User: What is the target, and where does the antibody Fv sit on it?

Target: METKKINYTLCPKFEKAFSILGKKWNGLIIDVLLEEHGQRFVELSKTIPMLSDRVLAERLKELEEEQIVKKEEHLYVLTDKGVALQESFASVKRWSEEWCDAKEA

Starting Fv: VH: EVKLVESGGGLVQPGGSLKLSCATSGFDFGIYYMYWVRQNSEKRLEWVAFIASGGKSKFYADIVKGRFTISRDNAKNTLYLQMSRLKSEDTAMYYCTRLTIQRVSPGLPTAVLGDWGQGTLVTVSA VL: DIQMTQTTSSLSASLGDRVTISCRASQDISNQLNWYQQKPDGTVKLLIFYASNLQSGVPSRFSGSGSGTDYSLTISNLEQEDIATYFCQQSDIFRFTFGGGTKLEIL

Backbone model:
């Protein structure tokens, strides 16, 4: 018996992108920095209060390794690679405004 | 079609004030960083101020700090520059510009001032 | 801060000519350099980004080259519409600085 096989092969670049953006907190950290360029650690911590300082420090280090965030003196800023996410995040936000219910967050 | 239309320029005496506006259309204004760039009488271009998309992170060239305030109203798709204590050296054509990111190659983006308005002239003279 | 220098402030050439406009940075900018064209009416547009990449819609007679501190814009086969002032700009997002411009006139 022969059945039609439907193959899905993960795009390696898309898989890489989601290994970064699909990690809890990374999207919110990036979004804060897209909205307000240059944030001290304490300012990021206050903006995302559900995120512990330990996890925030870990995520910022990972985002630096991916060349999405950089630290200049005491400010975390987006790199050009990070700022390039602005249109993608705008699309996700439009989708969330239409389809997500944020009651009891 | 991206449009940036500056207004509010004019003749003002030293020590005076002006507020420039830049009405925008054709793009999602609220997600882009925006700049004011000026061109003086010697035709030199210099950045004046820039503002992040959320409207709270604001940055100024040293020569205008304390005198100029950049702001934005994302609901009205409008960028502003409040200028105070104007000096003759502030005489310039003031351009509204949008920061965009170009792809050089995968993984190699670069920042540009991708869109420019027509400018509005500010003249400061006694 | 990084200073950008265009030593030639004005340049005259004939239709069909090939011209080169130079730009020097005060330090290595690793190809983070853009070129802008300002028409006589004041209209400004991006021509070249990252030293050598043509912006969409820019004619192929425009090209950019260079590295380190020394960069050039070349315009081949000059046309009347190329009458403009050309500015180089180093492209650090916080510290955009411009060269003094080179005005191109066609005889």
């Amino acid at each position: 018996m022969e059945t039609k096989k439907i193959n899905y092969t993960l795009c390696p670049k898309f898989e890489k992108a989601f290994s970064i953006l699909g990690k809890k907190w990374n999207g919110l950290i990036i979004d804060v920095l897209l909205e307000e360029h240059g944030q001290r650690f304490v300012e990021l911590s206050k903006t995302i209060p559900m995120l512990s300082d330990r996890v925030l420090a870990e995520r910022l280090k990972e985002l630096e390794e991916e060349q999405i965030v950089k630290k200049e003196e005491h400010l975390y800023v987006l790199t050009d690679k990070g700022v390039a996410l602005q249109e993608s995040f705008a699309s996700v936000k439009r989708w969330s405004e239409e389809w997500c219910d944020a009651k009891e967050a | 079609e991206v449009k940036l239309v500056e207004s509010g320029g004019g003749l003002v005496q030293p020590g005076g004030s002006l507020k420039l506006s830049c009405a925008t259309s054709g793009f999602d204004f609220g997600i882009y960083y925006m700049y004011w760039v000026r061109q003086n009488s010697e035709k030199r271009l210099e950045w004046v101020a820039f503002i992040a998309s959320g409207g709270k992170s604001k940055f100024y060239a040293d020569i205008v700090k304390g005198r100029f305030t950049i702001s934005r109203d994302n609901a009205k798709n409008t960028l502003y520059l409040q200028m105070s204590r104007l000096k003759s050296e502030d005489t310039a054509m003031y351009y509204c510009t949008r920061l965009t990111i170009q792809r050089v190659s995968p993984g190699l983006p670069t920042a540009v001032l991708g869109d420019w308005g027509q400018g509005t002239l500010v003249t400061v003279s006694a | 801060d990084i200073q950008m220098t265009q030593t030639t402030s004005s340049l005259s050439a004939s239709l069909g000519d090939r011209v080169t406009i130079s730009c020097r940075a005060s330090q290595d900018i690793s190809n983070q350099l853009n070129w802008y064209q300002q028409k006589p009416d004041g209209t400004v547009k991006l021509l070249i980004f990252y030293a050598s990449n043509l912006q969409s819609g820019v004619p192929s007679r425009f090209s950019g080259s260079g590295s380190g501190t020394d960069y050039s814009l070349t315009i081949s086969n000059l046309e009347q519409e190329d009458i403009a002032t050309y500015f180089c700009q180093q492209s650090d997002i916080f510290r955009f600085t411009f060269g003094g411009g080179t005005k191109l006139e066609i005889l």

Advisor: The target is an HxlR-type helix-turn-helix domain protein from Enterococcaceae. The site combines a helix end and loop, Leu33 to Gly38, with a helical face running from Asp80 to Arg94. Numbering is sequential along each chain; antibody residues carry VH or VL, and unprefixed residues are the target's. All structures and binding outcomes here come from computation, not measurement.

User: With the starting Fv as parent, what does VH Ile31→Pro + VH Phe50→Tyr + VH Ser53→Asn do?

Advisor: It is predicted to bind much worse. In the parent, VH Ile31 in CDR-H1 lies against Glu87 and Ala90, its backbone hydrogen-bonding to Gln86. In CDR-H2, VH Phe50 rests on His37 and VH Ser53 bonds to the Leu34 backbone. The candidate has no reliable placement, so the damage cannot be localized.

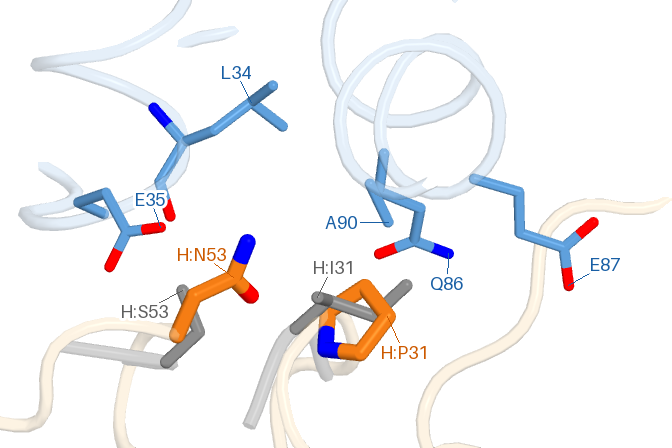
VH Ile31→Pro and VH Ser53→Asn near Leu34, Glu35, Gln86, Glu87 and Ala90, with old side chains gray, new ones orange and target residues blue. In every panel, a dashed line is a polar contact in that particular model; only those that persist from model to model count as bonds in the text.

User: What about VH Ala52→His + VL Phe94→Asn?

Advisor: This is expected to hurt badly. VH Ala52 fits against Glu36 and His37, while VL Phe94 in CDR-L3 meets His37 and Glu72. No dependable complex emerges; histidine may crowd the loop, or asparagine may cover His37 poorly.

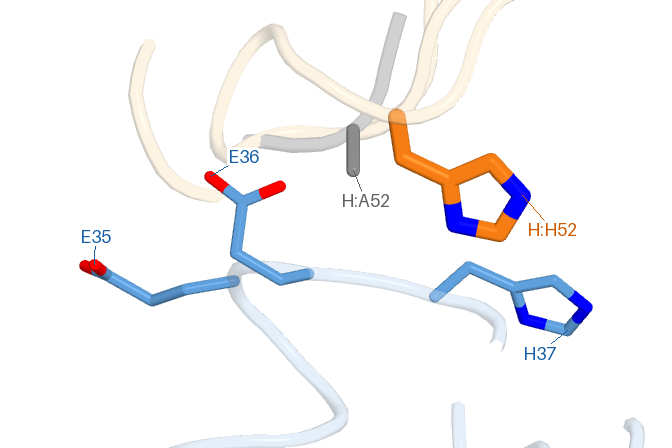
VH Ala52→His beside Glu35, Glu36 and His37.

User: And VH Ile31→Val + VH Ser57→Asp?

Advisor: It is far less likely to bind, by the model. The parent's VH Ser57 hydrogen-bonds to Glu36 and the His37 backbone. The new arrangement is uncertain, but aspartate could be repelled by Glu36, and valine offers the helix less surface.

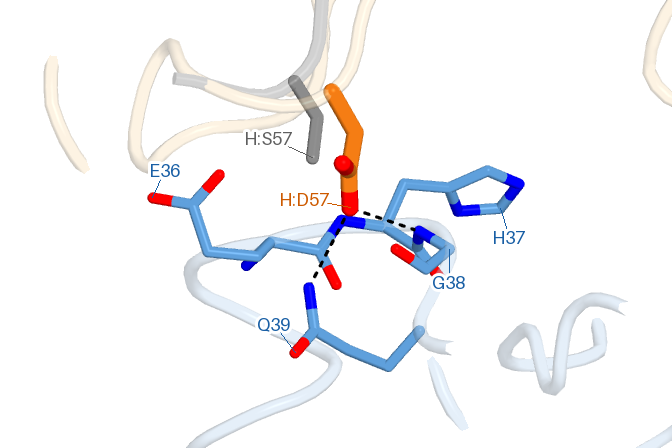
VH Ser57→Asp beside Glu36, His37 and Gly38.

User: How does VH Leu99→His + VL Gln32→Lys fare?

Advisor: It comes out far ahead in the prediction and becomes the parent. Neither old residue makes steady contact; now VH His99 in CDR-H3 grazes Val83, while VL Lys32 in CDR-L1 still makes none. VH Tyr33 gains packing on Val83 and VH Ile31 on Gln86, though VH Ala111 loses its backbone bond to Asp80. The effect may be indirect, as these shifts hardly explain its size.

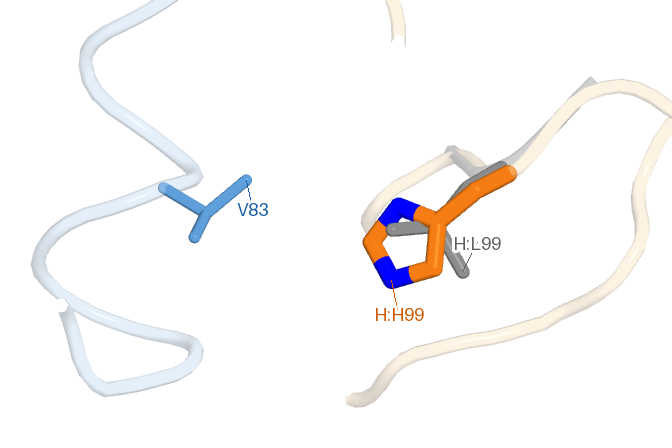
VH Leu99→His near Val83.

User: What happens with VH Phe50→Asp + VH Thr110→Lys?

Advisor: The candidate is expected to be a much weaker binder, and the model cannot place it convincingly. Aspartate removes the ring lying against His37 and adds negative charge near an acidic loop, a plausible cost. VH Thr110 in CDR-H3 only skims Asp80 in the parent.

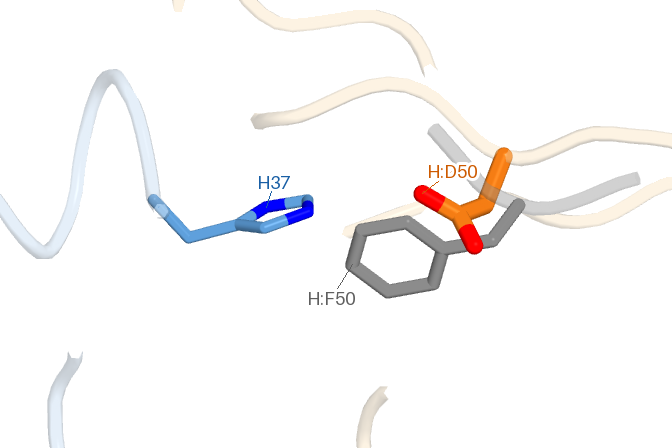
VH Phe50→Asp beside His37.

User: And VH Asp28→Tyr + VH His99→Phe + VH Thr110→Arg?

Advisor: These are expected to hurt greatly. VH Asp28 in CDR-H1 trades its salt bridge with Arg94 for tyrosine packing on Ala90, and VH Tyr32 leaves Gln86. VH Phe99 presses on Val83, while VH Arg110 merely brushes Asp80. The added packing probably cannot replace the charge pair.

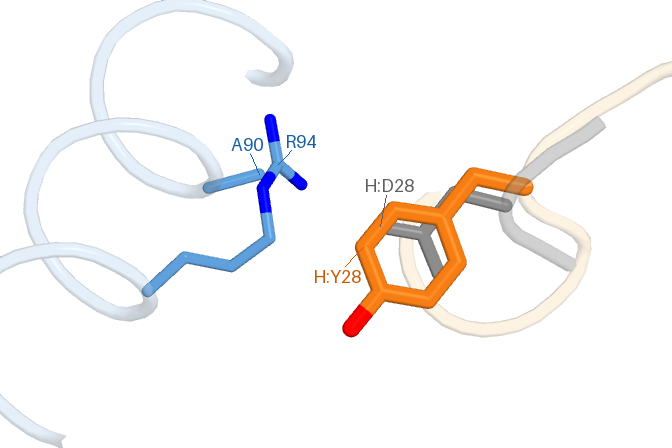
VH Asp28→Tyr near Ala90 and Arg94.

User: What of VH Ile31→Pro + VH Tyr33→Trp?

Advisor: It is predicted to bind worse. VH Pro31 keeps the Gln86 bond but loses Glu87. VH Tyr33 in CDR-H1 hydrogen-bonds to the backbones of Leu33 and Leu34; tryptophan bonds only to Leu34 and shifts its packing from Leu34 to His37. Tyrosine's hydroxyl may suit this helix end better.

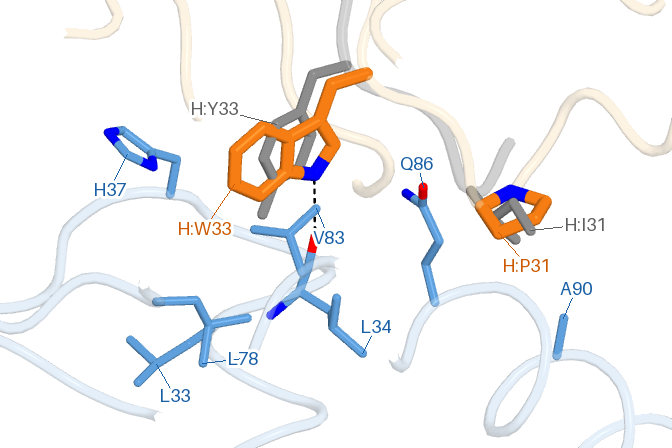
VH Tyr33→Trp and VH Ile31→Pro near Leu33, Leu34, His37, Val83, Gln86 and Ala90.

User: How about VH Tyr32→Gln + VH Ser53→Tyr + VH His99→Tyr?

Advisor: That falls far behind in the prediction. VH Tyr32 lies across Gln86 and Glu87 and hydrogen-bonds to the latter, whereas glutamine hardly reaches Gln86. VH Tyr53 leans on Leu34 and Glu35 but loses serine's bonds to their backbones, and VH Ser57 loses a bond to Glu36. These losses apparently outweigh a new bond from VH Tyr99 to Asp80.

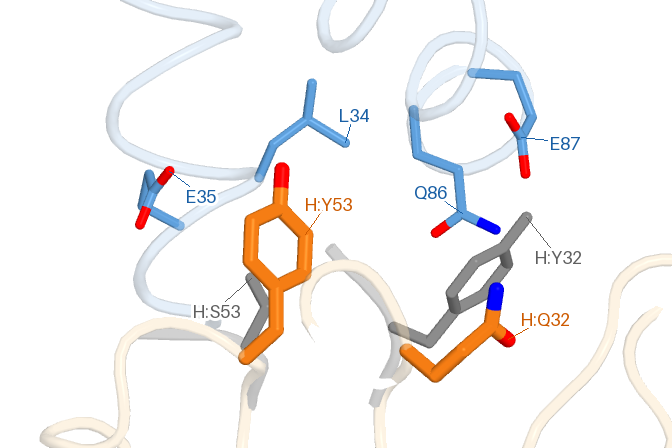
VH Ser53→Tyr and VH Tyr32→Gln near Leu34, Glu35, Gln86 and Glu87.

User: And VH Ala52→Val + VH Ser53→Ala?

Advisor: The model makes this less likely to bind. VH Val52 meets Glu35 instead of Glu36 and His37, and VH Ala53 lacks the hydroxyl that bonds to Leu34. Neighboring residues gain contacts with Glu35, while VH Ile31 and VH Tyr32 lose Gln86, suggesting that CDR-H2 slides at CDR-H1's expense.

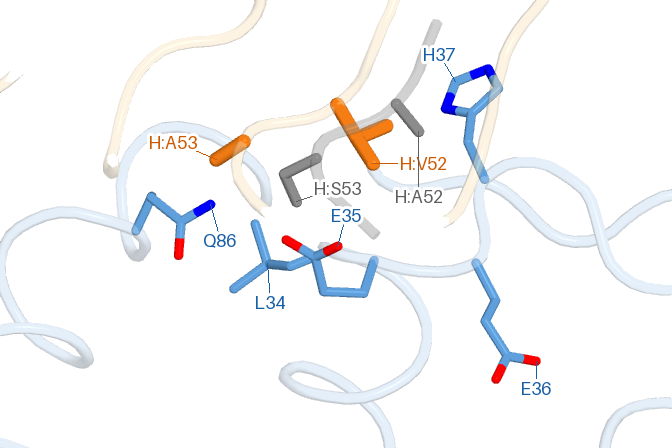
VH Ala52→Val and VH Ser53→Ala near Leu34, Glu35, Glu36, His37 and Gln86.

User: What does VH Gly55→Arg + VH Thr110→Tyr give?

Advisor: A weaker binder is expected. Like the residues they replace, VH Arg55 in CDR-H2 only grazes Glu36 and VH Tyr110 only grazes Asp80. VH Tyr33 loses packing on Leu34, while VH Ala111 regains its Asp80 bond. The contacts leave the decline largely unexplained.

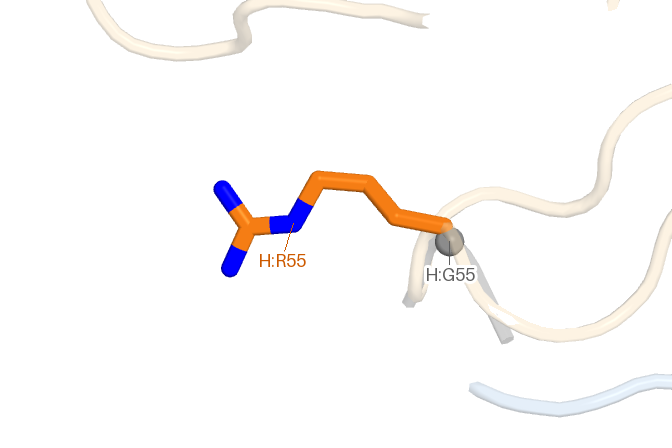
VH Gly55→Arg, with no target residue close enough to be drawn.

User: What about VH Pro109→Ala + VH Ala111→Ser?

Advisor: This is predicted to bind better and becomes the parent. In CDR-H3, VH Ala109 keeps proline's contact with Asp80 but loses Lys81. VH Ser111 turns a glancing contact with Asp80 into a hydrogen bond. A small hydroxyl donor suits a carboxylate, though the two substitutions are not assessed separately.

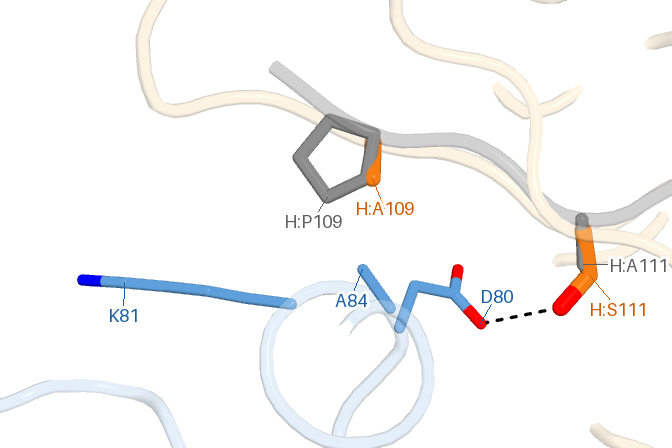
VH Pro109→Ala and VH Ala111→Ser near Asp80, Lys81 and Ala84.

User: And VH Tyr33→Trp + VH His99→Leu?

Advisor: The pair is expected to hurt. Tryptophan again gives up the Leu33 bond and Leu34 packing, while VH Leu99 skims Val83 much as histidine does. The repeat supports tyrosine at VH 33, although reverting VH 99 may contribute.

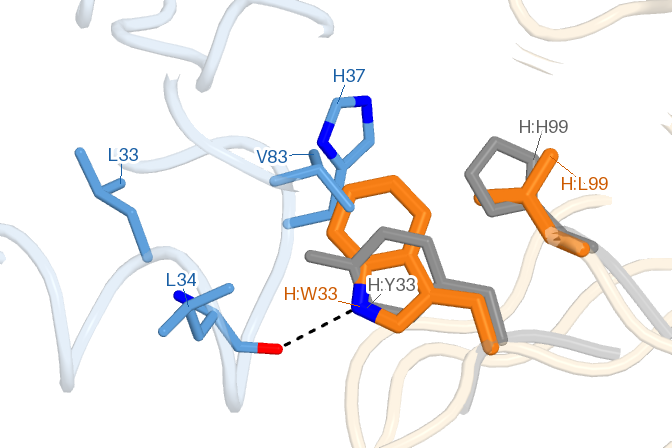
VH Tyr33→Trp and VH His99→Leu near Leu33, Leu34, His37 and Val83.

User: How does VH Ser111→Glu + VL Phe94→Leu do?

Advisor: It is predicted to bind far worse, with no trustworthy docking. Glutamate replaces Asp80's hydrogen-bond partner with a like charge, which probably repels. Leucine removes a ring that, in this parent, only brushes His37 and Glu72.

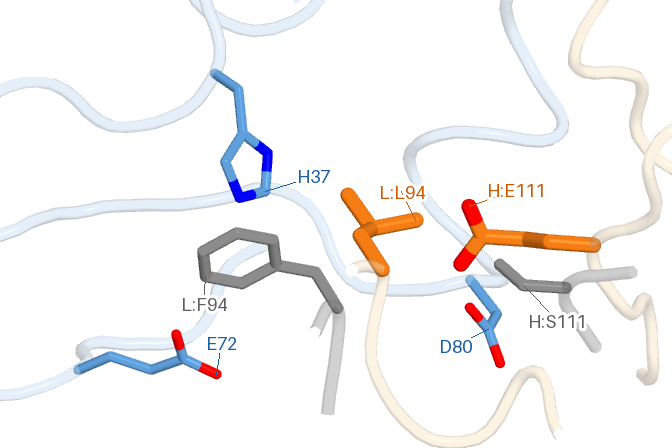
VH Ser111→Glu and VL Phe94→Leu near His37, Glu72 and Asp80.

User: What about VH Arg103→Pro + VL Ile93→Thr + VL Phe94→Tyr?

Advisor: It is expected to be a stronger binder and takes over as parent. VL Tyr94 settles against His37 and hydrogen-bonds to Asp80, linking both halves of the site as phenylalanine does not. That is the likeliest explanation, although VH 103 in CDR-H3 and VL 93 in CDR-L3, without steady contact before or after, could affect loop shape.

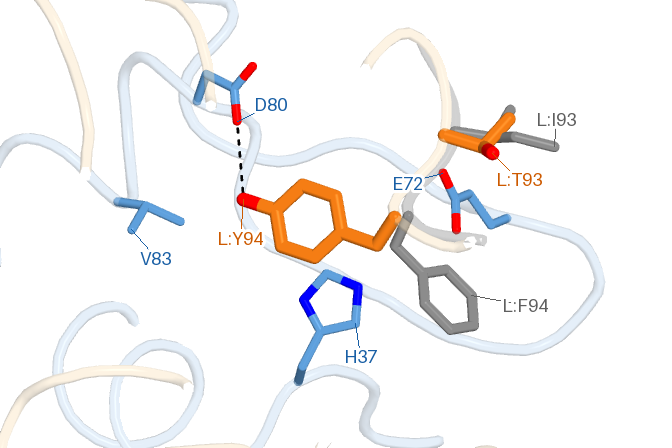
VL Phe94→Tyr and VL Ile93→Thr near His37, Glu72, Asp80 and Val83.

User: And VH Ser53→Pro + VH Ile101→Tyr + VH Ser111→Thr?

Advisor: It comes out far behind in the prediction. VH Ile101 in CDR-H3 nestles against Asp80, Val83 and Ala84; tyrosine keeps only Ala84 and reaches over to bond with Glu87. VH Pro53 and VH Tyr33 lose their Leu34 bonds. VH Thr111 still bonds to Asp80, but no longer through its backbone, and VL Tyr94 lets go of Asp80. Both halves of the site appear disturbed.

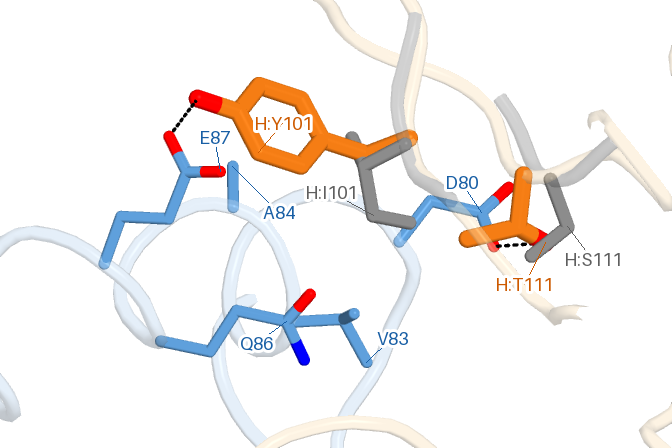
VH Ile101→Tyr and VH Ser111→Thr near Asp80, Val83, Ala84 and Glu87.

User: What happens with VH His99→Leu + VL Tyr94→Phe?

Advisor: Binding is predicted to be much worse. VL Phe94 lies against His37 and Val83 but cannot hydrogen-bond to Asp80. VH Leu99 still grazes Val83, while VH Tyr33 loses its packing there. Both substitutions reverse parts of earlier gains, so the missing hydroxyl may be only part of the cause.

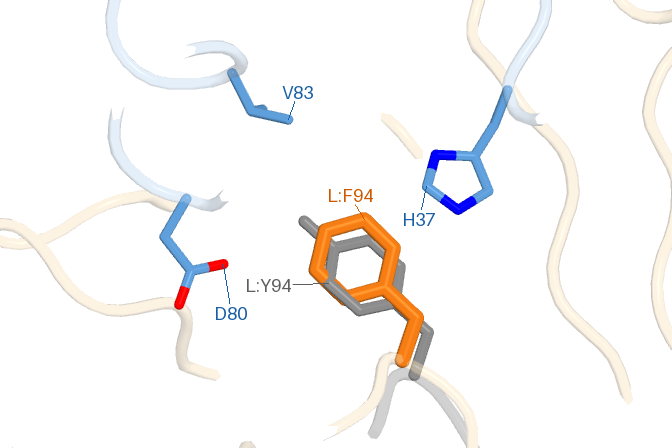
VL Tyr94→Phe near His37, Asp80 and Val83.

User: How about VH Asp28→Arg + VH Gly107→Leu + VH Ser111→Arg?

Advisor: By the model, binding is far less likely, and no credible complex forms. VH Arg28 would turn the Arg94 salt bridge into repulsion. VH Arg111 complements Asp80 in charge but may be too long for serine's place, and leucine could strain CDR-H3 where VH Gly107 skims Lys81.

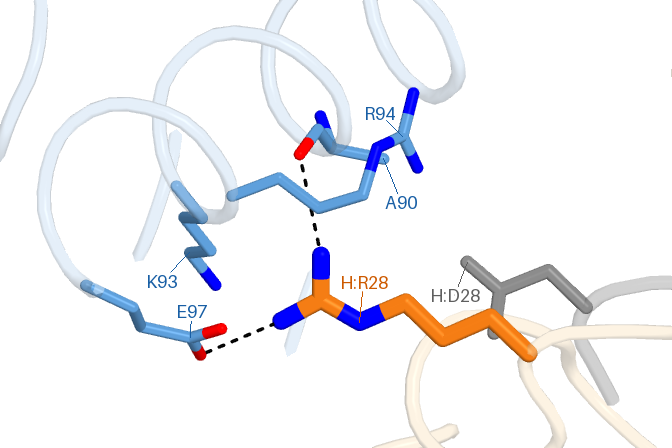
VH Asp28→Arg near Ala90, Lys93, Arg94 and Glu97.

User: And VH Asp28→His + VH Phe50→His + VH Ser57→Ala?

Advisor: A far weaker binder is expected. VH His28 only brushes Ala90 and Arg94, without a salt bridge, and VH His50 loses steady contact with His37. VH Ala57 keeps its backbone bond and packing with Glu36, but loses the side-chain bond and its hold on His37. Any of these losses could matter.

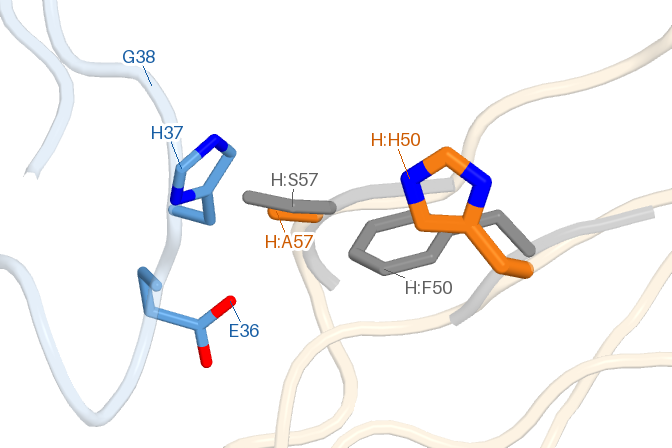
VH Ser57→Ala and VH Phe50→His near Glu36, His37 and Gly38.

User: Which design is best overall, and what does this target want?

Advisor: The best carries VH Leu99→His + VH Arg103→Pro + VH Pro109→Ala + VH Ala111→Ser + VL Gln32→Lys + VL Ile93→Thr + VL Phe94→Tyr. It is predicted to bind far better than the start, with a confidently modelled interface.

Final Fv: VH: EVKLVESGGGLVQPGGSLKLSCATSGFDFGIYYMYWVRQNSEKRLEWVAFIASGGKSKFYADIVKGRFTISRDNAKNTLYLQMSRLKSEDTAMYYCTRHTIQPVSPGLATSVLGDWGQGTLVTVSA VL: DIQMTQTTSSLSASLGDRVTISCRASQDISNKLNWYQQKPDGTVKLLIFYASNLQSGVPSRFSGSGSGTDYSLTISNLEQEDIATYFCQQSDTYRFTFGGGTKLEIL

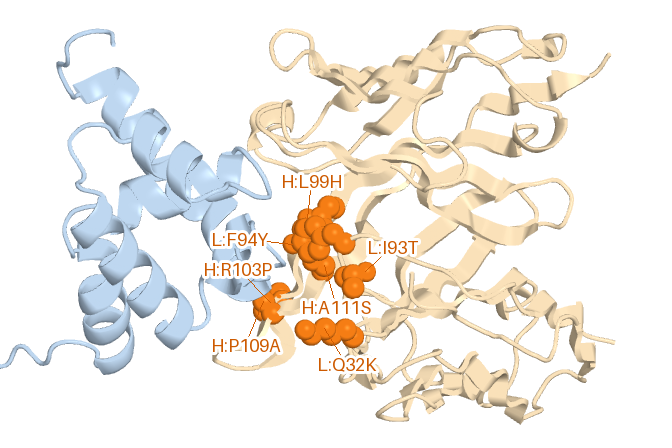
The whole final complex, with the target pale blue, the binder pale orange and side chains that differ from the start as orange spheres.

Every candidate combines substitutions, so individual preferences are inferences. On the helical face, the predictions favor hydroxyl donors for Asp80, from VH Ser111 and VL Tyr94, and aliphatic VH Ile101 over Val83 and Ala84. They also favor VH Ile31 and aromatic VH Tyr32 along Gln86 and Glu87, and acidic VH Asp28 opposite Arg94. VH His99 with VL Lys32 appears to help indirectly.

At the helix end and loop, they favor VH Tyr33 and VH Ser53 bonding to exposed target backbone, small VH Ala52 and VH Ser57 against Glu36, and the rings of VH Phe50 and VL Tyr94 on His37. They disfavor acids facing Glu36 or Asp80, positive charge facing Arg94, bulk at VH 52 or VH 53, and trading these hydrogen bonds for extra packing.